The binder covers a largely hydrophobic surface of a putative pterin-4-alpha-carbinolamine dehydratase from Gammaproteobacteria, where the face of a helix lies beside a strand and the loop that follows it.

Target sequence: MAKNVPLLDAGELEARLAELNAEALENWTIVDDRLHRRYKFDDFGPAFGFMTQAALVCETMSHHPKWTNVWNVVEIDLLTHRAQGITSLDFELATAMERIARQYLG

Starting minibinder, 75 residues in four helices: SEEEELEEKYLSKSNVKRQAKAVKEMINSGLIDAKLVKSVAKYNYEQAKAQPEDPEPRVQAEFMKKLMKEVFGNQ

Modelled complex:
């Protein structure tokens, strides 16, 4: 059962994005009202490893991204469907993804 | 052609074995879980099959089949 969380207002969104991006190697952005990130790994193996570790977090949170993988590239778009927008759950998952990605980037 | 170049690059036995070795090493070290590997591979394969007539998704879907056979086919 996924959590019911409220939409972030513009000030909250800006503050959380700044916090996330202070840790990220490349900035997360807002694209089409979704929290967006593109990871480029050195090879398929690392990209797949990242996705597999991140999938565990997604299962634990019951919160899943829209993501695509083309070889060494993973593109991620986060949205809380039931809230019809970006919530703290999206930032929680993005933060976890950045921590995981550090193990593979680089 | 574009598809032929992708097939030559990614579907070779040497590349499939190299990528499978990387995945196996991550499983054996405990970095990733074999059950989740299978789940993510299935998702990746189905996503690739659902794409338009771009050769890249078709080649990647075939690659994923070969990869999973190499990773788990010896167990």
């Amino acid at each position: 059962m996924a959590k019911n969380v409220p939409l972030l207002d513009a000030g909250e969104l800006e503050a959380r994005l700044a916090e996330l991006n202070a840790e990220a190697l490349e900035n997360w952005t807002i694209v089409d009202d979704r929290l967006h990130r593109r990871y480029k790994f050195d090879d398929f193996g690392p990209a797949f490893g990242f996705m597999t570790q991140a999938a565990l977090v997604c299962e634990t949170m019951s919160h899943h991204p829209k993501w695509t993988n083309v070889w060494n590239v993973v593109e991620i778009d986060l949205l809380t469907h039931r809230a019809q927008g970006i919530t703290s759950l999206d930032f929680e998952l993005a933060t976890a993804m950045e921590r995981i990605a550090r193990q593979y980037l680089g | 052609s574009e598809e032929e170049e992708l097939e030559e690059k990614y579907l070779s036995k040497s590349n499939v074995k190299r990528q499978a070795k990387a995945v196996k090493e991550m499983i054996n070290s405990g970095l990733i879980d074999a059950k989740l590997v299978k789940s993510v591979a299935k998702y990746n394969y189905e996503q690739a099959k659902a794409q338009p007539e771009d050769p890249e998704p078709r080649v990647q879907a075939e690659f994923m089949k070969k990869l999973m056979k190499e990773v788990f086919g010896n167990q």

On the target, the helical face includes Phe44, Phe48, Met51, Thr52 and Leu56, with Asp43 just before it. The strand runs from Trp67 to Val70 and leads into Trp71. Nothing is measured in the lab: every structure and outcome here is computed.

## Mutant 1: Asp33Glu, Glu56Arg, Phe63Arg, Leu67Phe

Loop residue Asp33 grazes target Thr52. On helix 4, Glu56 contacts target Val70 and Trp71, Phe63 touches target Phe44 and Trp71, and Leu67 also meets Phe44. The predicted effect is strongly negative, and no reliable complex emerges. A charge at position 63, between aromatic rings, may be responsible, but the edits cannot be separated.

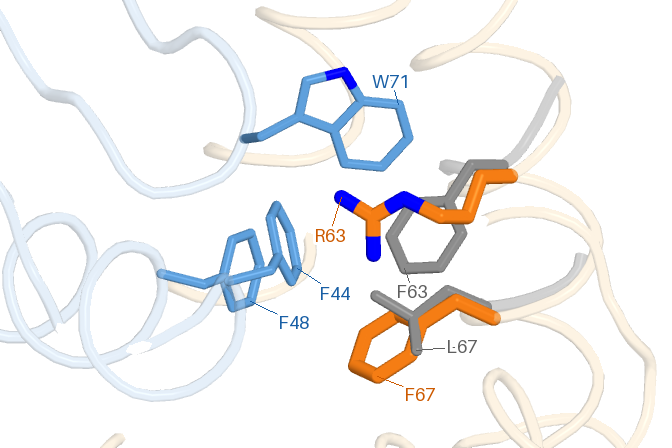
Phe63Arg and Leu67Phe laid onto the earlier pose near target Phe44, Phe48 and Trp71, with old side chains gray, new ones orange and target residues blue. Here and below, any dashes link polar atoms that lie close in one sampled model; the discussion ignores those that don't recur across predictions.

## Mutant 2: Arg18Lys

Arg18, on helix 2, has no lasting contact with the target. The mutant is predicted to bind better and becomes the working design. Lys18 forms a salt bridge with target Asp43, which probably explains the gain.

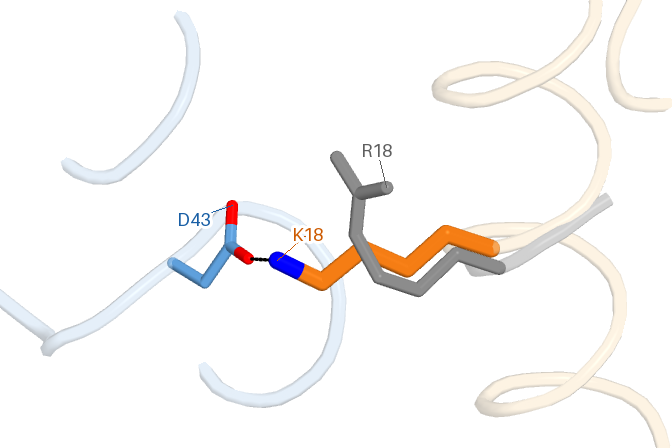
Arg18Lys beside target Asp43.

## Mutant 3: Pro57Phe

Pro57, on helix 4, does not consistently reach the target. The edit is expected to enhance affinity greatly and is carried forward. Phe57 rests against target Val70, likely burying hydrophobic surface that proline leaves exposed.

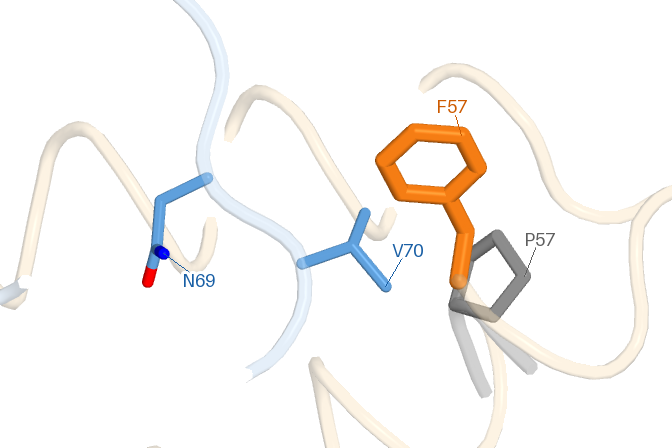
Pro57Phe with target Asn69 and Val70.

## Mutant 4: Val40Leu

Val40, on helix 3, sits against target Phe48 and Met51. The predicted effect is negative, so valine stays. Leucine also reaches target Thr52 and Trp67, but binder Val23 and Ala41 lose touch with target Phe48, suggesting that the extra bulk displaces its neighbors.

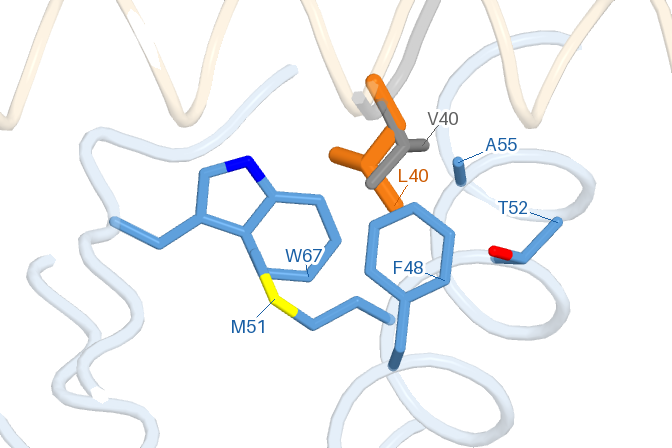
Val40Leu among target Phe48, Met51, Thr52 and Trp67.

## Mutant 5: Val23Ile, Asn44Gly, Gln60Tyr, Phe63Ile

Val23 (helix 2) touches target Phe48, while Asn44 (helix 3) and Gln60 (helix 4) hydrogen-bond to target Asn69. Phe63 spans target Phe44 and Trp71. The mutant is predicted to bind far worse and is dropped. It has no dependable placement, perhaps because hydrogen bonds and aromatic packing are disturbed together.

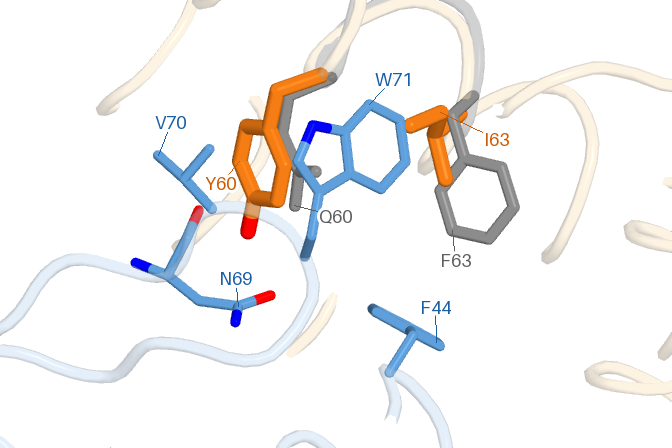
Gln60Tyr and Phe63Ile laid onto the earlier pose near target Phe44, Asn69 and Trp71.

## Mutant 6: Val37Gln

Val37, on helix 3, leans on target Phe48. The edit is expected to reduce affinity sharply and is discarded. Glutamine keeps that contact and adds target Thr52, so the cost may lie in burying an amide without a hydrogen-bond partner.

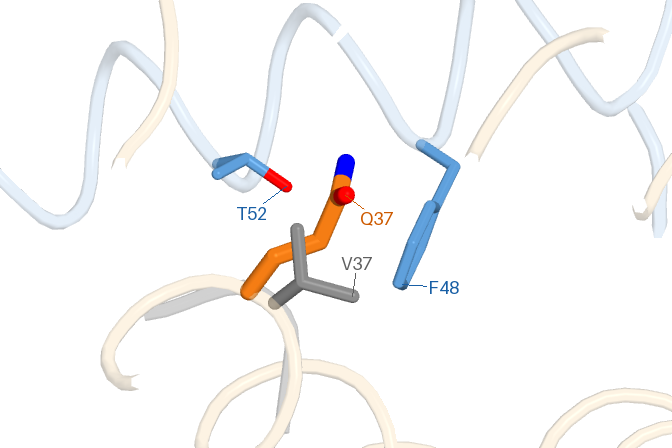
Val37Gln near target Phe48 and Thr52.

## Mutant 7: Gln19Ile

Gln19, on helix 2, touches target Phe44 and hydrogen-bonds to target Asp43 and the Gly45 backbone. The predicted effect is strongly negative, and glutamine stays. Isoleucine still meets Phe44 but cannot make either hydrogen bond, the likely cause of the loss.

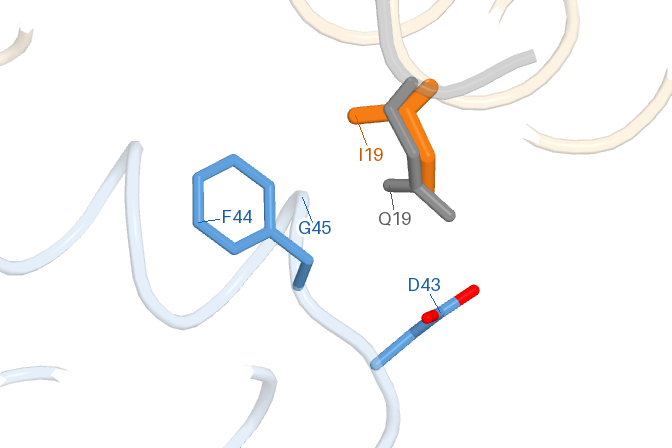
Gln19Ile with target Asp43, Phe44 and Gly45.

## Mutant 8: Gln19Phe

An aromatic ring now replaces the same hydrogen-bonding glutamine. This mutant is also predicted to bind far worse and is set aside. Phe19 lies against target Asp43, Phe44 and Gly45, but packing apparently cannot stand in for polar bonds here.

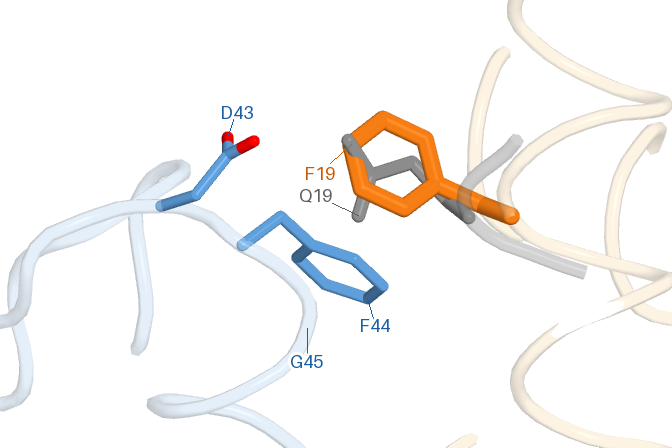
Gln19Phe with target Asp43, Phe44 and Gly45.

## Mutant 9: Asn44His

Binder Asn44 touches target Met51 and hydrogen-bonds to target Asn69. Histidine is expected to reduce affinity and is not kept. It retains both interactions, but binder Gln60 loses a hydrogen bond to Asn69 and binder Ala41 leaves target Phe48. The larger ring may unsettle the surrounding fit.

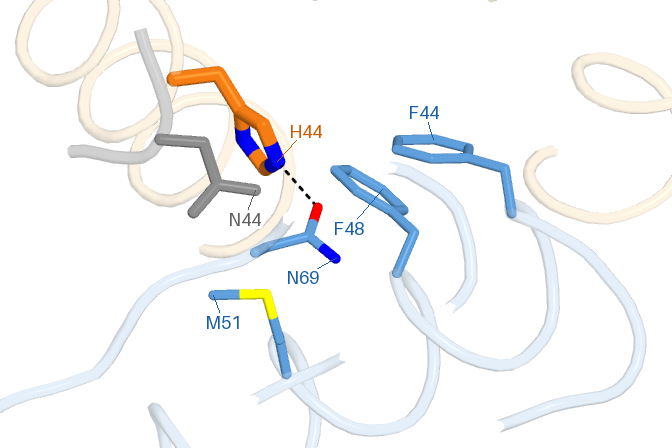
Asn44His among target Phe44, Phe48, Met51 and Asn69.

## Mutant 10: Ile32Lys, Leu36Phe, Asn44Ala, Phe63Ile

Loop residue Ile32 touches target Thr52, and Leu36 on helix 3 touches target Leu56. Asn44 engages target Met51 and Asn69, and Phe63 target Phe44 and Trp71. The predicted effect is strongly negative, leaving the working design unchanged. Lys32 and Phe36 spread farther along the target helix, but Ala44 loses its contacts and Ile63 keeps only Trp71. Those losses plausibly outweigh the additions.

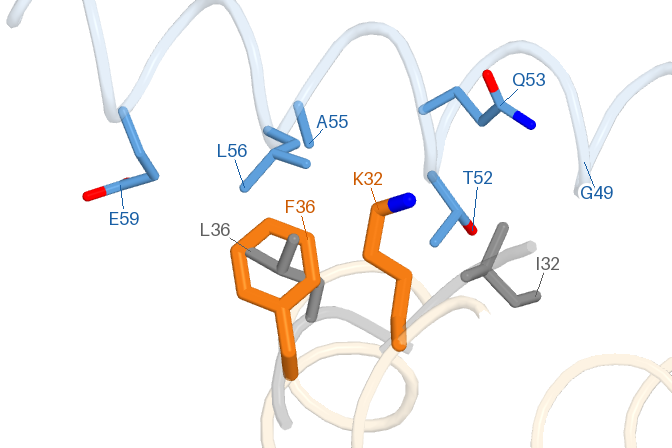
Leu36Phe and Ile32Lys near target Thr52, Gln53, Ala55, Leu56 and Glu59.

## Mutant 11: Asn44Trp

Tryptophan replaces the small amide between target Met51 and Asn69. The mutant is predicted to bind far worse, so asparagine remains. Trp44 contacts target Met51, Trp67, Thr68 and Asn69, but the hydrogen bond to Asn69 disappears, as does the one from binder Tyr43 to the Trp67 backbone. As with histidine, the site seems too tight for a ring.

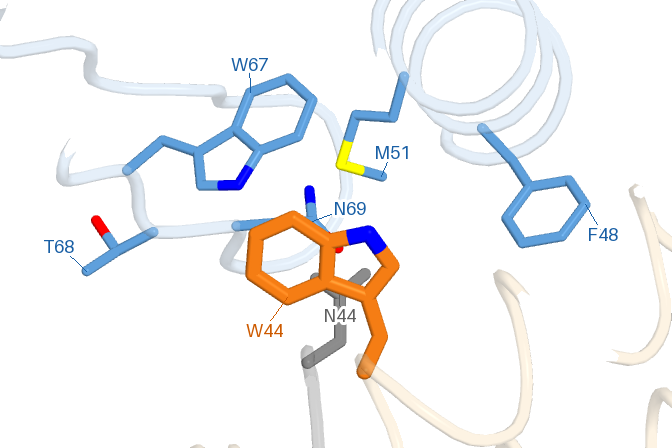
Asn44Trp among target Met51, Trp67, Thr68 and Asn69.

## Mutant 12: Glu70Leu

Binder Glu70, on helix 4, has no regular partner on the target. The predicted effect is neutral, and the edit is not adopted. Leucine finds no partner either, consistent with a position outside the interface.

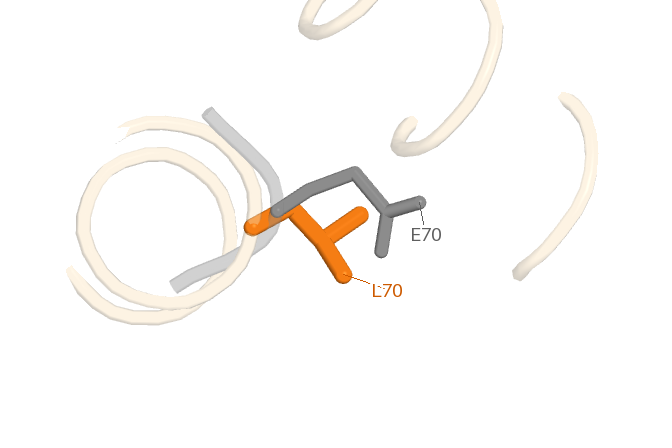
Glu70Leu, with no target residue close enough to draw.

## Mutant 13: Gln47Asn, Gln51His, Gln60Arg, Phe63Leu

Gln47 on helix 3 brushes target Trp67 and Thr68, and loop residue Gln51 also skims Thr68. Gln60 hydrogen-bonds to target Asn69 and Trp71, while Phe63 contacts target Phe44 and Trp71. The set is expected to reduce affinity severely and is dropped. No convincing bound arrangement appears, possibly because a charge enters the aromatic patch just as a ring leaves it.

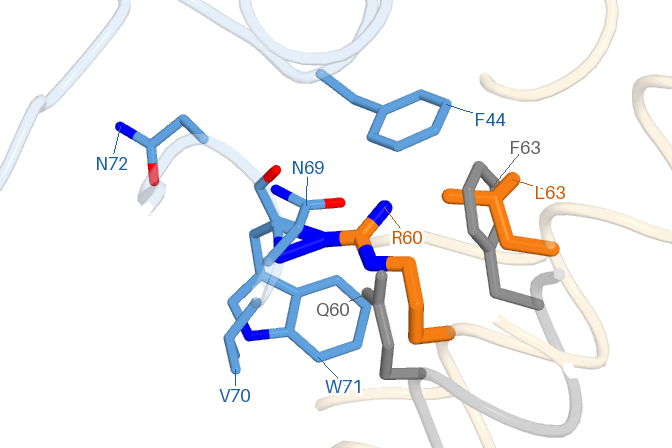
Gln60Arg and Phe63Leu near target Phe44, Asn69, Val70 and Trp71.

## Mutant 14: Met26Phe, Ile32Thr, Gln60Trp, Phe63Leu

Met26 on helix 2 covers target Gly49, and Ile32 meets target Thr52. Gln60 and Phe63 both engage target Trp71. The mutant is predicted to bind far worse, and none of its edits is kept. Its position on the target is uncertain, so crowding at 26 or 60 and the loss of Phe63 are only candidate causes.

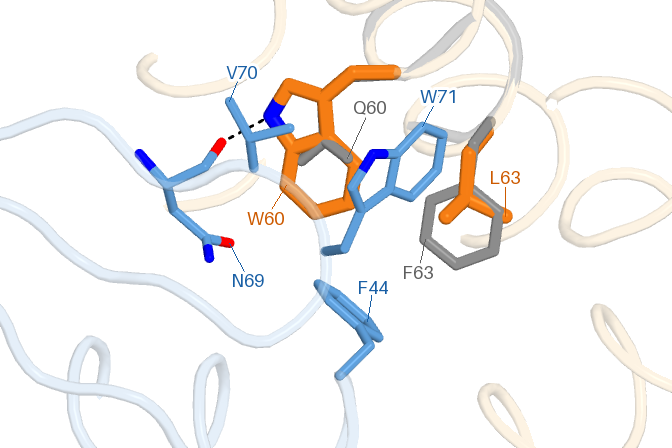
Gln60Trp and Phe63Leu near target Phe44, Asn69, Val70 and Trp71.

## Mutant 15: Phe57Trp

This edit enlarges the helix 4 ring that rests on target Val70. The predicted effect is strongly negative, so phenylalanine stays. The indole may be too large, but there is no trustworthy complex whose contacts could explain the result.

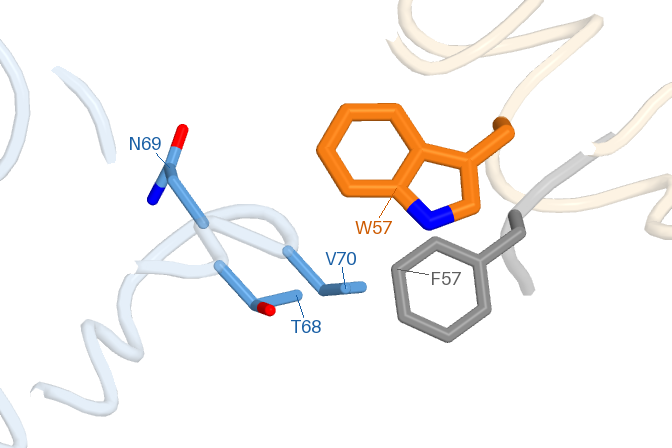
Phe57Trp beside target Thr68, Asn69 and Val70.

## Mutant 16: Met64Ile

Met64, on helix 4, touches target Phe44. The mutant is predicted to bind about as well, and the working design keeps methionine. Ile64 loses the contact, and binder Asn44 loses its hydrogen bond to target Asn69, suggesting that neither interaction is indispensable.

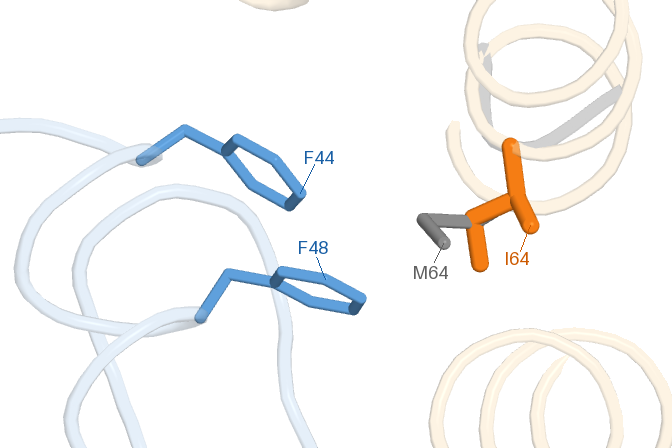
Met64Ile near target Phe44 and Phe48.

## Mutant 17: Tyr10Trp, Leu31Lys, Phe57Tyr, Gln60Phe

Tyr10 on helix 1 touches target Trp71, loop residue Leu31 target Gln53, and Phe57 target Val70. Gln60 hydrogen-bonds to target Asn69 and the Trp71 backbone. The predicted effect is positive, and all four edits join the working design.

Trp10 covers both Val70 and Trp71, Lys31 meets target Tyr104, and Tyr57 stays on Val70. Phe60 trades hydrogen bonds for packing against target Phe44, Asn69, Val70 and Trp71. A fuller aromatic cluster may explain the gain, though no single edit can be credited. Unlike the earlier mutants at position 60, this one retains Phe63.

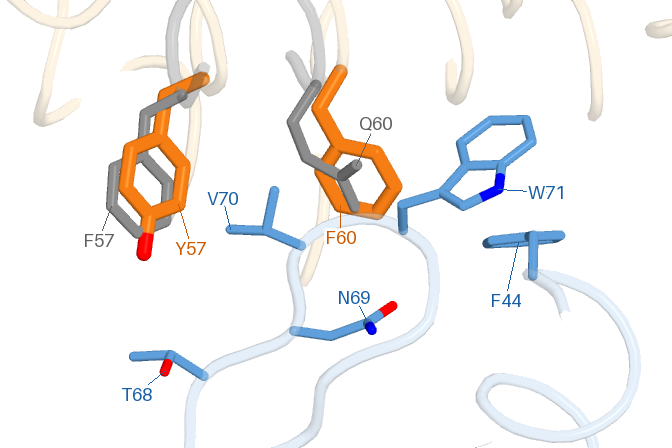
Gln60Phe and Phe57Tyr with target Phe44, Asn69, Val70 and Trp71.

## What the target wants

Mutant 17 is the best design overall and is predicted to bind far better than the start. It carries Tyr10Trp, Arg18Lys, Leu31Lys, Pro57Tyr and Gln60Phe.

Final sequence: SEEEELEEKWLSKSNVKKQAKAVKEMINSGKIDAKLVKSVAKYNYEQAKAQPEDPEYRVFAEFMKKLMKEVFGNQ

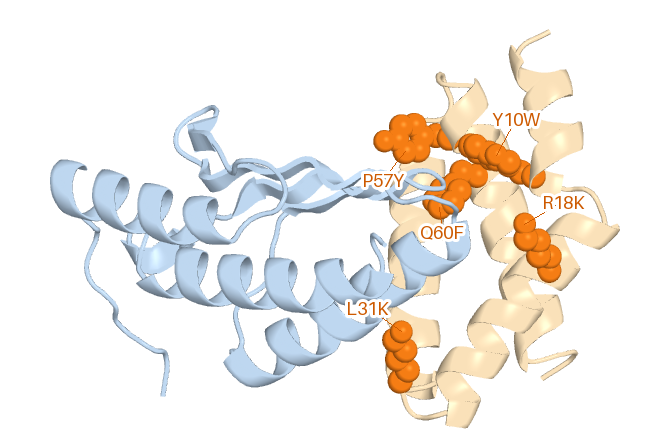
The final complex, with the target pale blue, the binder pale orange and side chains that differ from the start as orange spheres.

The predictions favor aromatic side chains at binder positions 10, 57, 60 and 63, gathered around target Phe44, Val70 and Trp71. The evidence is clearest at 57, which suits phenylalanine and accepts tyrosine alongside other edits, but not tryptophan. Every mutant lacking Phe63 is predicted to bind far worse, although that residue is never changed alone.

Near target Asp43, the predictions favor polar partners: lysine at 18 for the salt bridge and glutamine at 19 for its hydrogen bonds. Over target Phe48 and Met51 they favor compact residues, with valine at 37 and 40 and asparagine at 44. They argue against hydrophobic replacements at 19, a polar amide at 37 and extra bulk at 40 or 44, even when the new side chain touches more of the target.